# Tuning a minibinder against a YbaK-like domain

The target is a YbaK/aminoacyl-tRNA synthetase-associated domain-containing protein from Nitrososphaerota.

Target sequence: MPGVDEVRRFIEEHGLDARILEFDEPVKTVEEAARRSGADPSEIVKTMILIADDRPVAAMIQGDKRIDLGKLRRVLEVNYVRLARPSEVLKLLGVGIGAISPLLNSTKRIRCVMDERILRKNTVLAGGGSEKTLILVKPRDLAEILKPEIADISKA

Starting binder, 65 residues: MKTATLFNMRRKLTVDGRYLVVIGDYRYGDGSVSKRAVTFPPEDARLSDAELARRAEARVRALLQ

Predicted structure:
Amino acid sequence: MPGVDEVRRFIEEHGLDARILEFDEPVKTVEEAARRSGADPSEIVKTMILIADDRPVAAMIQGDKRIDLGKLRRVLEVNYVRLARPSEVLKLLGVGIGAISPLLNSTKRIRCVMDERILRKNTVLAGGGSEKTLILVKPRDLAEILKPEIADISKA
Amino acid sequence: MKTATLFNMRRKLTVDGRYLVVIGDYRYGDGSVSKRAVTFPPEDARLSDAELARRAEARVRALLQ
């Protein structure tokens, strides 16, 4: 599992206090992840890939929220923002949408925005680099490593 | 024979009550450890921790085949 191996190496190399959680069934969606981990959807982090004025951006929001593209556009100071297509995600990250992780090398090379509400949680689940893997991590530790822009980018 | 021994087990029902999730650490025959979540029907919440652990171990061992 190349995506999981990248995530594992990242955790080890940076001494990140994160735990890889493995599942025997897919956890590709927030609903699947909540069901199979028992976590509240607000404790699940969606990592979404967008195209902002022809450049990739990673946005992290809570699982029970929807991204507000207008807020994101203003935070990024760009004219246009759209979700990346599945083929664009695969080309950029080498994994499908259901396997995105904020800890993939490719994800770390693009501009990253984290919704401020994520920092209010003690522990969150984020993508682990495969359809059957999540990571358990403190959001403040995740922010310290990734150094994302912190902003309100979710719909109310 | 491949082994997997569960420790640090926790159980919880999902918020909607449709699934019982068993989360814990598994030690394998080579000494390595991984954390796994395994899902059971909600009626299995009636089982003791010991019995649920044995069932979770059996499921993980089957994955190692």
């Amino acid at each position: 599992m190349p995506g999981v191996d990248e995530v594992r190496r990242f955790i080890e190399e940076h001494g990140l206090d994160a735990r890889i959680l493995e599942f025997d069934e897919p956890v590709k969606t927030v609903e699947e992840a909540a069901r199979r981990s028992g976590a509240d959807p607000s404790e699940i982090v969606k990592t979404m890939i967008l195209i902002a004025d022809d450049r990739p951006v990673a946005a992290m929001i809570q699982g029970d929220k929807r991204i507000d593209l207008g807020k994101l556009r203003r935070v990024l100071e760009v004219n246009y923002v759209r979700l990346a297509r599945p083929s664009e995600v695969l080309k950029l990250l080498g994994v499908g949408i259901g396997a995105i992780s904020p800890l993939l090398n490719s994800t770390k090379r693009i501009r990253c925005v984290m919704d401020e509400r994520i920092l209010r949680k003690n522990t969150v689940l984020a993508g682990g680099g495969s359809e059957k893997t999540l990571i358990l991590v403190k959001p403040r530790d995740l922010a310290e490593i990734l150094k994302p822009e912190i902003a309100d980018i979710s719909k109310a | 024979m491949k082994t997997a021994t569960l420790f640090n087990m926790r159980r919880k029902l999902t918020v909607d009550g449709r699934y019982l999730v068993v989360i814990g650490d598994y030690r394998y025959g080579d000494g390595s450890v991984s954390k796994r979540a395994v899902t059971f029907p909600p009626e299995d919440a009636r089982l003791s921790d010991a019995e649920l652990a044995r069932r979770a171990e059996a499921r993980v061992r089957a994955l190692l085949q």

The target site comprises a strand (R19, I20, L21, E22), the loop after it (F23, D24), a helical stretch (A34 to S37) and the following loop (G38, A39).

All structures and binding effects here are predicted by computer, not measured. Each mutant is built on and compared with the reference, the best design so far. The first reference is the starting binder, which cannot be placed reliably on the target.

## 1. Binder position 39

In the mutant with T to I at position 39, the binder's predicted hold on the target is weaker. This fourth-strand residue trades a hydroxyl for a larger, nonpolar side chain. Neither version has a trustworthy pose, so contacts cannot explain the result.

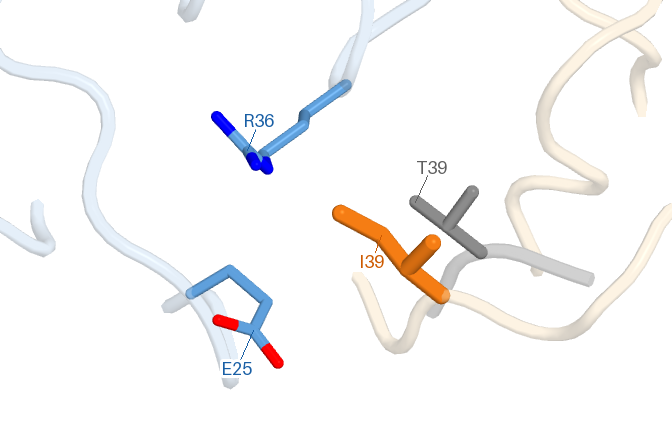
T to I at position 39 near target E25 and R36, with the old side chain gray, the new one orange and target residues blue. In every panel, a dashed line is a polar contact in that particular model; the description keeps to bonds found in a majority of the models.

## 2. Binder position 36

The computed effect of R to L at position 36 is negative. The mutation removes a positive charge from the fourth strand, but with both poses uncertain, no particular lost contact can be blamed.

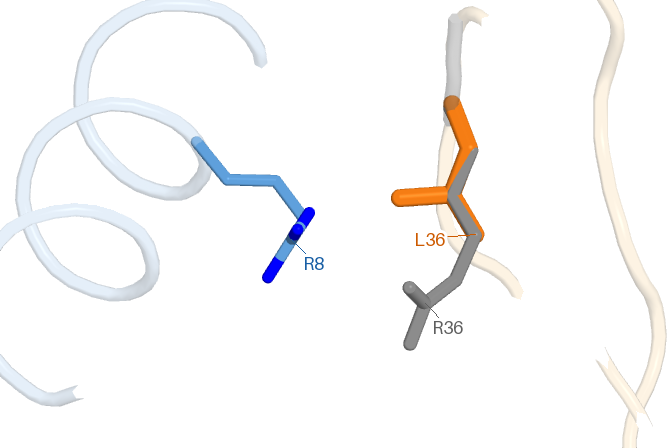
R to L at position 36 near target R8, with the old binder laid onto the new pose.

## 3. Binder position 59

The binder with R to M at position 59 is predicted to underperform the reference. A flexible, neutral side chain replaces a charged one in the second helix. The binder's placement remains unresolved, and so does the cause.

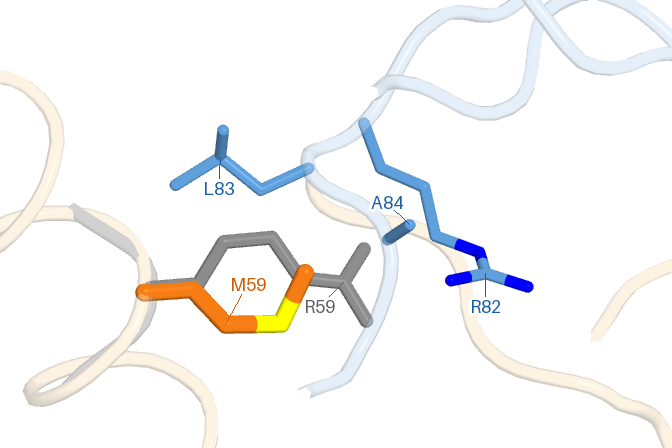
R to M at position 59 near target R82, L83 and A84, with the old binder laid onto the new pose.

## 4. Binder position 37

Compared with the reference, A to N at position 37 gives weaker predicted binding. A polar amide replaces a methyl group on the fourth strand, and again there is no dependable interface to interpret.

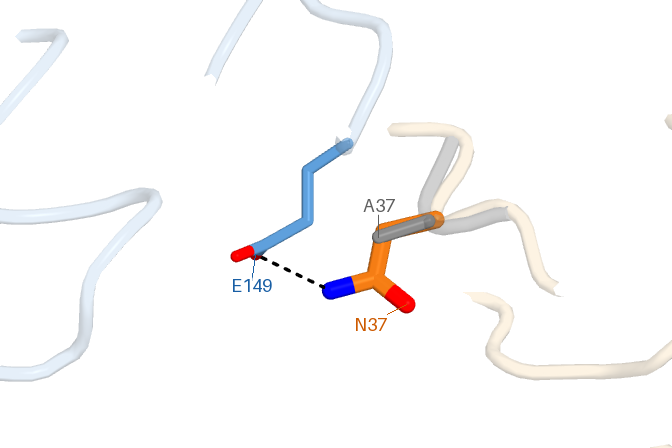
A to N at position 37 near target E149, with the old binder laid onto the new pose.

## 5. Binder position 12

Against the target, the mutant with K to Y at position 12 performs worse than the reference in the model. An aromatic ring replaces a charged chain on the second strand without settling the pose, so the reason is unclear.

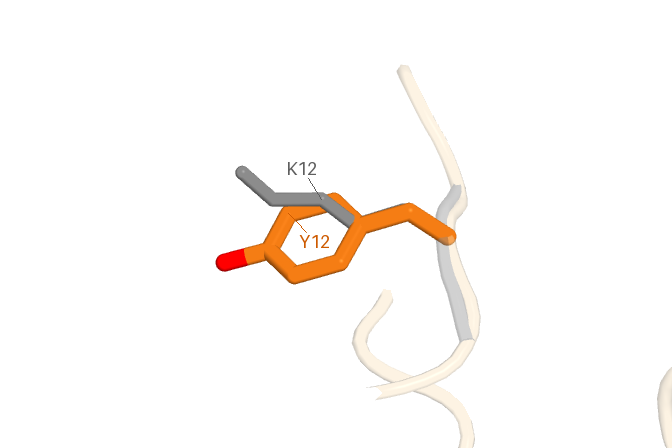
K to Y at position 12, with the old binder laid onto the new pose and no target residue close enough to draw.

## 6. Binder position 38

With V to L at position 38, the binder is expected to bind more tightly. A credible pose now emerges, with this fourth-strand leucine resting against target D24. Leucine reaches farther than valine, which may help seat the strand. L38 is carried forward in the new reference.

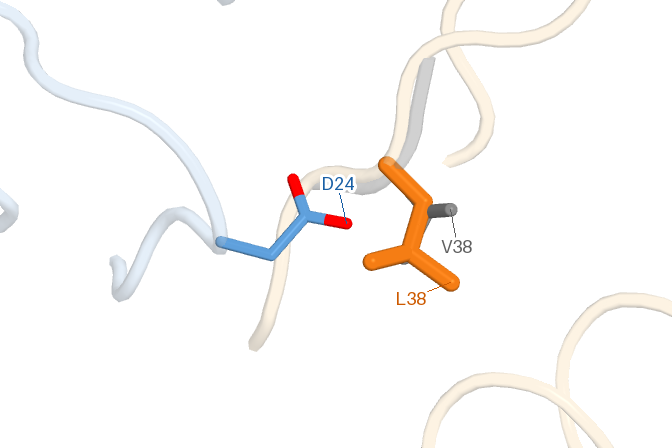
V to L at position 38, beside target D24.

## 7. Binder position 63

In the mutant with L to K at position 63, the modelled hold on the target is stronger. On the second helix, leucine only grazes target D24, whereas lysine lies against it. A long, positive side chain plausibly suits this acidic neighbor, although no salt bridge is seen. K63 joins L38 in the reference.

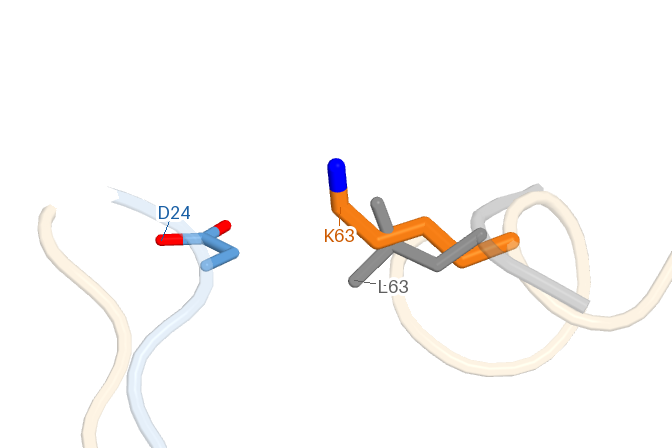
L to K at position 63, beside target D24.

## 8. Binder position 23

The predicted effect of I to A at position 23 is strongly negative. This third-strand isoleucine only brushes target L21 and S37, yet with alanine the pose becomes unreliable. Such light contacts hardly explain the loss. Isoleucine favors strands and may also support the binder's own sheet.

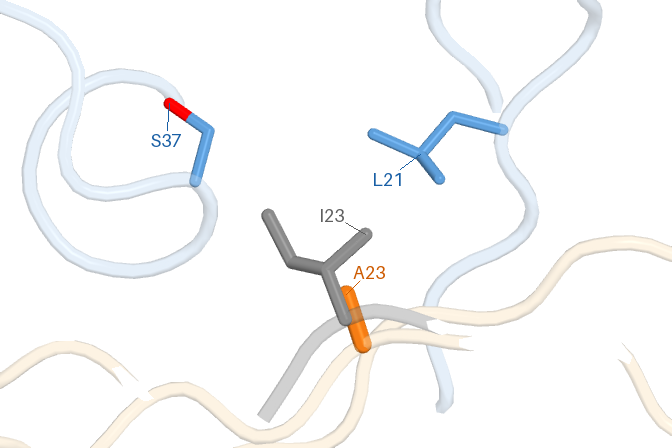
I to A at position 23, near target L21 and S37.

## 9. Binder position 35

The binder with K to W at position 35 is predicted to fall far short of the reference. On the fourth strand, K35 lies against target R19 and L21, and its backbone hydrogen-bonds to that of target E22. Tryptophan leaves no reliable pose, perhaps because its broad rings crowd the place where the two strands pair.

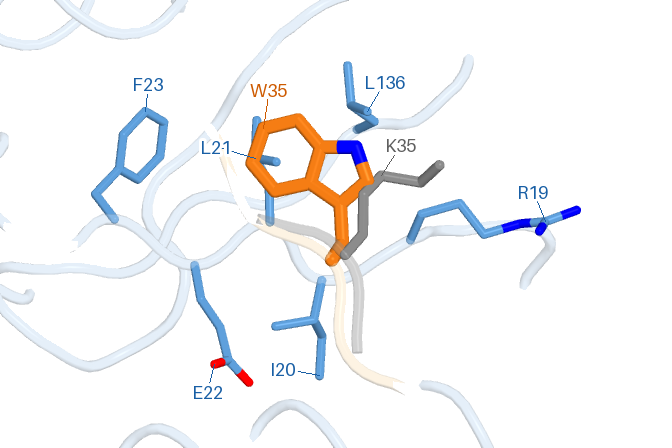
K to W at position 35, laid onto the earlier pose, near target R19 to F23 and L136.

## 10. Binder position 12

Relative to the reference, K to Q at position 12 makes computed binding much weaker. In the established pose, K12 leans on target G38 and hydrogen-bonds to its backbone. Glutamine can also donate hydrogen bonds, but it is shorter and uncharged, which may be why a clear pose is lost.

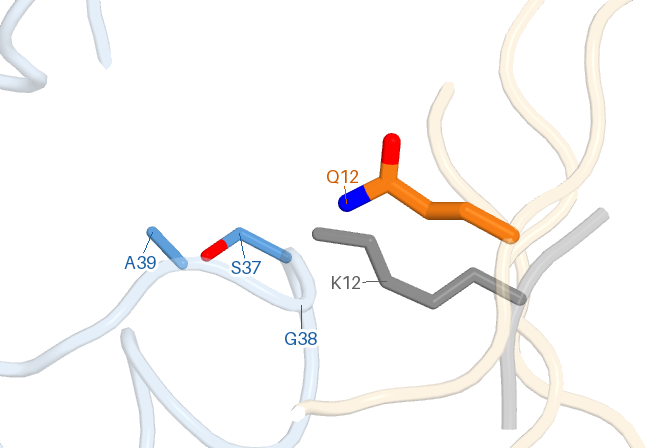
K to Q at position 12, near target S37, G38 and A39.

## 11. Binder position 21

The mutant with V to K at position 21 performs far worse than the reference in the prediction. This third-strand valine nestles against R36 and S37 of the target helix, while the lysine mutant cannot be placed with confidence. A long, positive chain probably fits poorly in a snug spot beside an arginine.

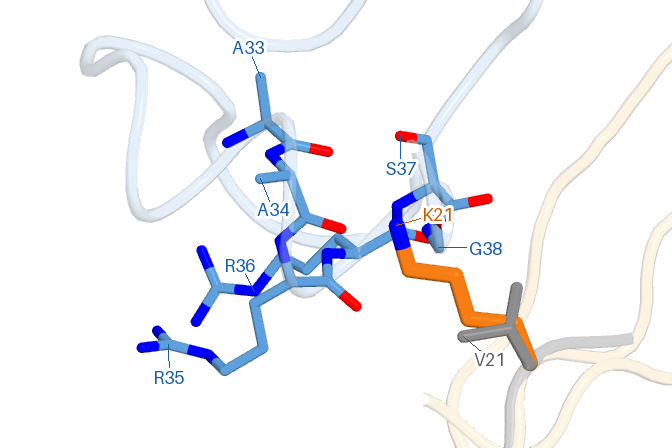
V to K at position 21, laid onto the earlier pose, near target A33 to G38.

## 12. Binder position 23

With I to H at position 23, the binder is expected to bind less tightly. Where isoleucine skims target L21 and S37, histidine presses against S37 and hydrogen-bonds to its backbone. An added bond need not be a net gain, since a polar ring must shed water to form it. As with alanine, losing isoleucine's branched, nonpolar bulk may be the cost.

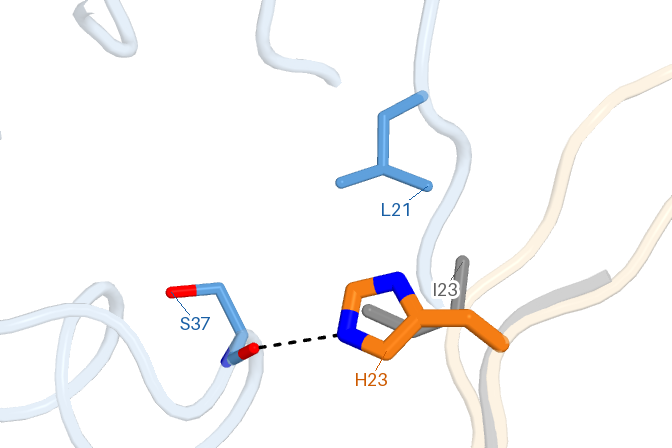
I to H at position 23, near target L21 and S37.

## 13. Binder position 12

In the mutant with K to E at position 12, the predicted hold is far weaker. No dependable pose remains. Glutamate reverses the charge and normally cannot donate a hydrogen bond, so it is unlikely to replace lysine's link to the backbone of target G38.

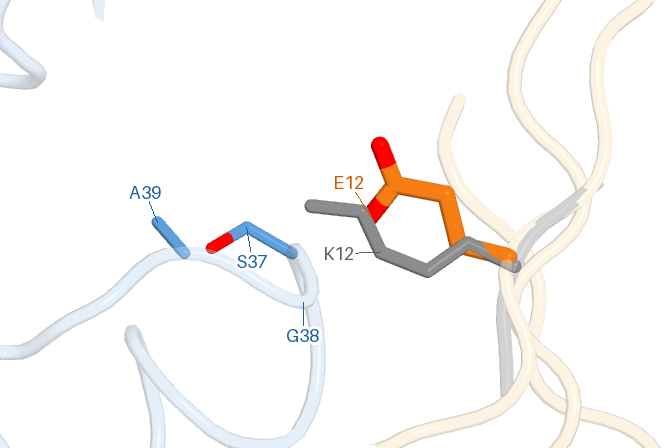
K to E at position 12, laid onto the earlier pose, near target S37, G38 and A39.

## 14. Binder position 37

The modelled effect of A to E at position 37 is sharply negative. Binder A37 tucks against target L21 and F23 and shares a backbone hydrogen bond with target E22. With glutamate the pose is in doubt, probably because a larger, charged group is forced into a tight, nonpolar space.

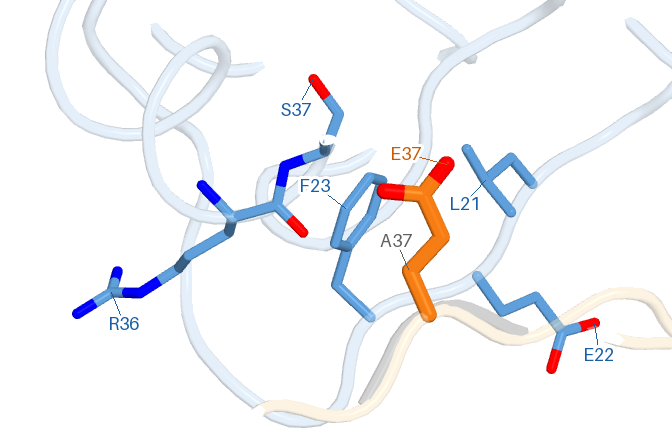
A to E at position 37, laid onto the earlier pose, near target L21, E22, F23, R36 and S37.

## 15. Binder position 12

The binder with K to L at position 12 is predicted to trail the reference by a wide margin. Leucine has no polar tip to bond with target G38, and the pose is no longer reliable. Alongside tyrosine, glutamine and glutamate, this suggests that the position needs lysine's combination of reach, charge and hydrogen bonding.

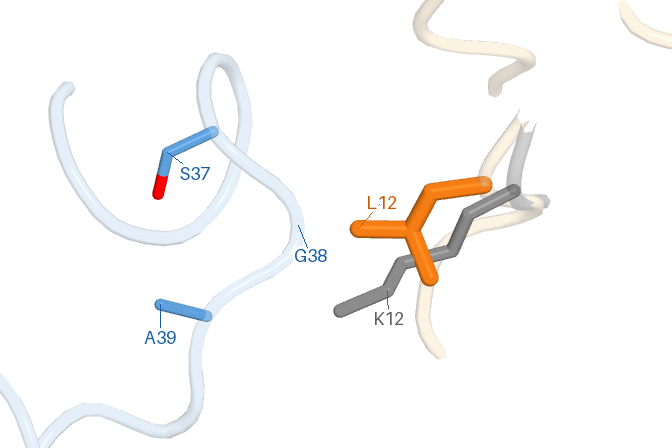
K to L at position 12, laid onto the earlier pose, near target S37, G38 and A39.

## 16. Binder position 35

Set against the reference, K to L at position 35 gives much stronger predicted binding. Leucine keeps lysine's contacts with target R19 and L21 and the backbone bond to E22. Elsewhere, binder D25 gains a salt bridge with target R19.

Removing a positive charge beside R19 may favor that pairing, while leucine suits the nonpolar L21. Tryptophan also removes the charge yet fares poorly, so size and shape seem to matter too. L35 joins L38 and K63 in the reference.

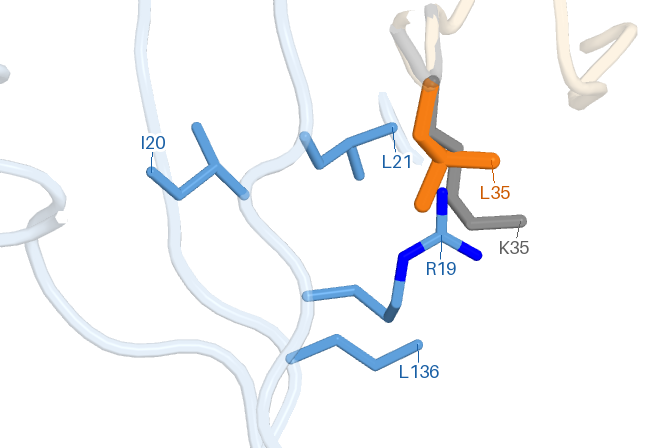
K to L at position 35, near target R19, I20, L21 and L136.

## 17. Binder position 39

The mutant with T to E at position 39 performs about on par with the reference in the model. Threonine makes only glancing contact with target R35 and R36, whereas glutamate forms salt bridges with both. The cost of displacing water and ordering flexible side chains may cancel the attraction. The reference keeps T39.

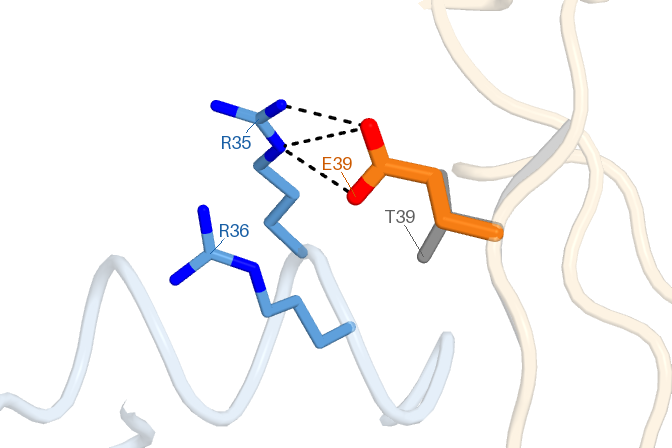
T to E at position 39, beside target R35 and R36.

## 18. Binder position 37

With A to W at position 37, the binder is expected to bind far less tightly. Alanine's close fit against target L21 and F23 gives way to an uncertain pose. Asparagine, glutamate and tryptophan differ in chemistry but are all larger than alanine, which points to a lack of room.

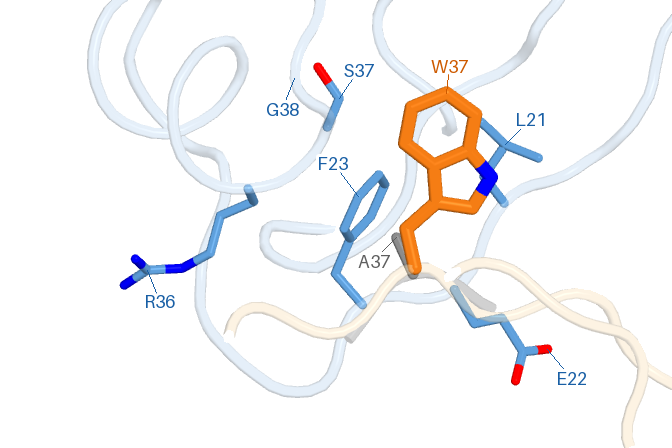
A to W at position 37, near target L21 to F23 and R36 to G38.

## The final design

The best design carries V to L at position 38, L to K at position 63 and K to L at position 35. Its predicted binding is far better than that of the starting binder, and its interface is modelled with confidence.

Final binder: MKTATLFNMRRKLTVDGRYLVVIGDYRYGDGSVSLRALTFPPEDARLSDAELARRAEARVRAKLQ

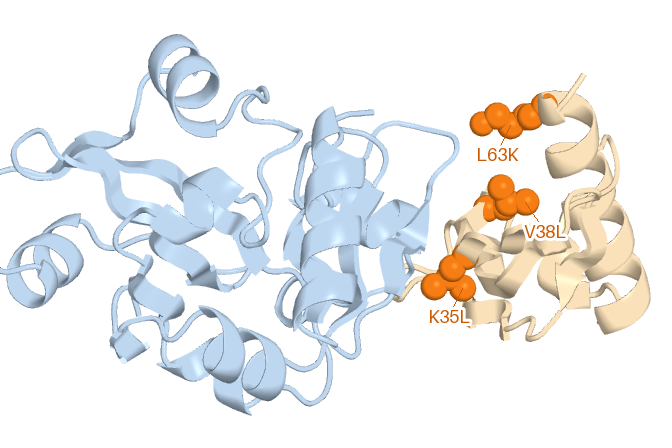
The whole final complex, with the target pale blue, the binder pale orange and side chains that differ from the start as orange spheres.

## What this target wants

The predictions favor a binder strand that pairs with the target backbone at E22, through binder positions 35 and 37. Position 35 does best with a medium nonpolar side chain, leucine, against target R19 and L21. Position 37 prefers tiny alanine against target L21 and F23.

Complementary charges surround this pairing. Binder D25 meets target R19, binder R36 forms salt bridges with target E22 and D24, and binder K63 lies against D24. Leucine is favored over valine at position 38, although it is not among the final design's direct contacts.

Along the target helix and its loop, binder Y19 rests on R35, binder V21 fits against R36 and S37, and binder K12 hydrogen-bonds to the backbone of G38. None of the replacements tried matches lysine at position 12 or isoleucine at position 23.

The predictions argue against tryptophan at position 35, larger side chains at position 37 and lysine at position 21. They also caution against counting on new polar contacts: the hydrogen bond at position 23 comes with a computed loss, and the salt bridges at position 39 bring no clear gain.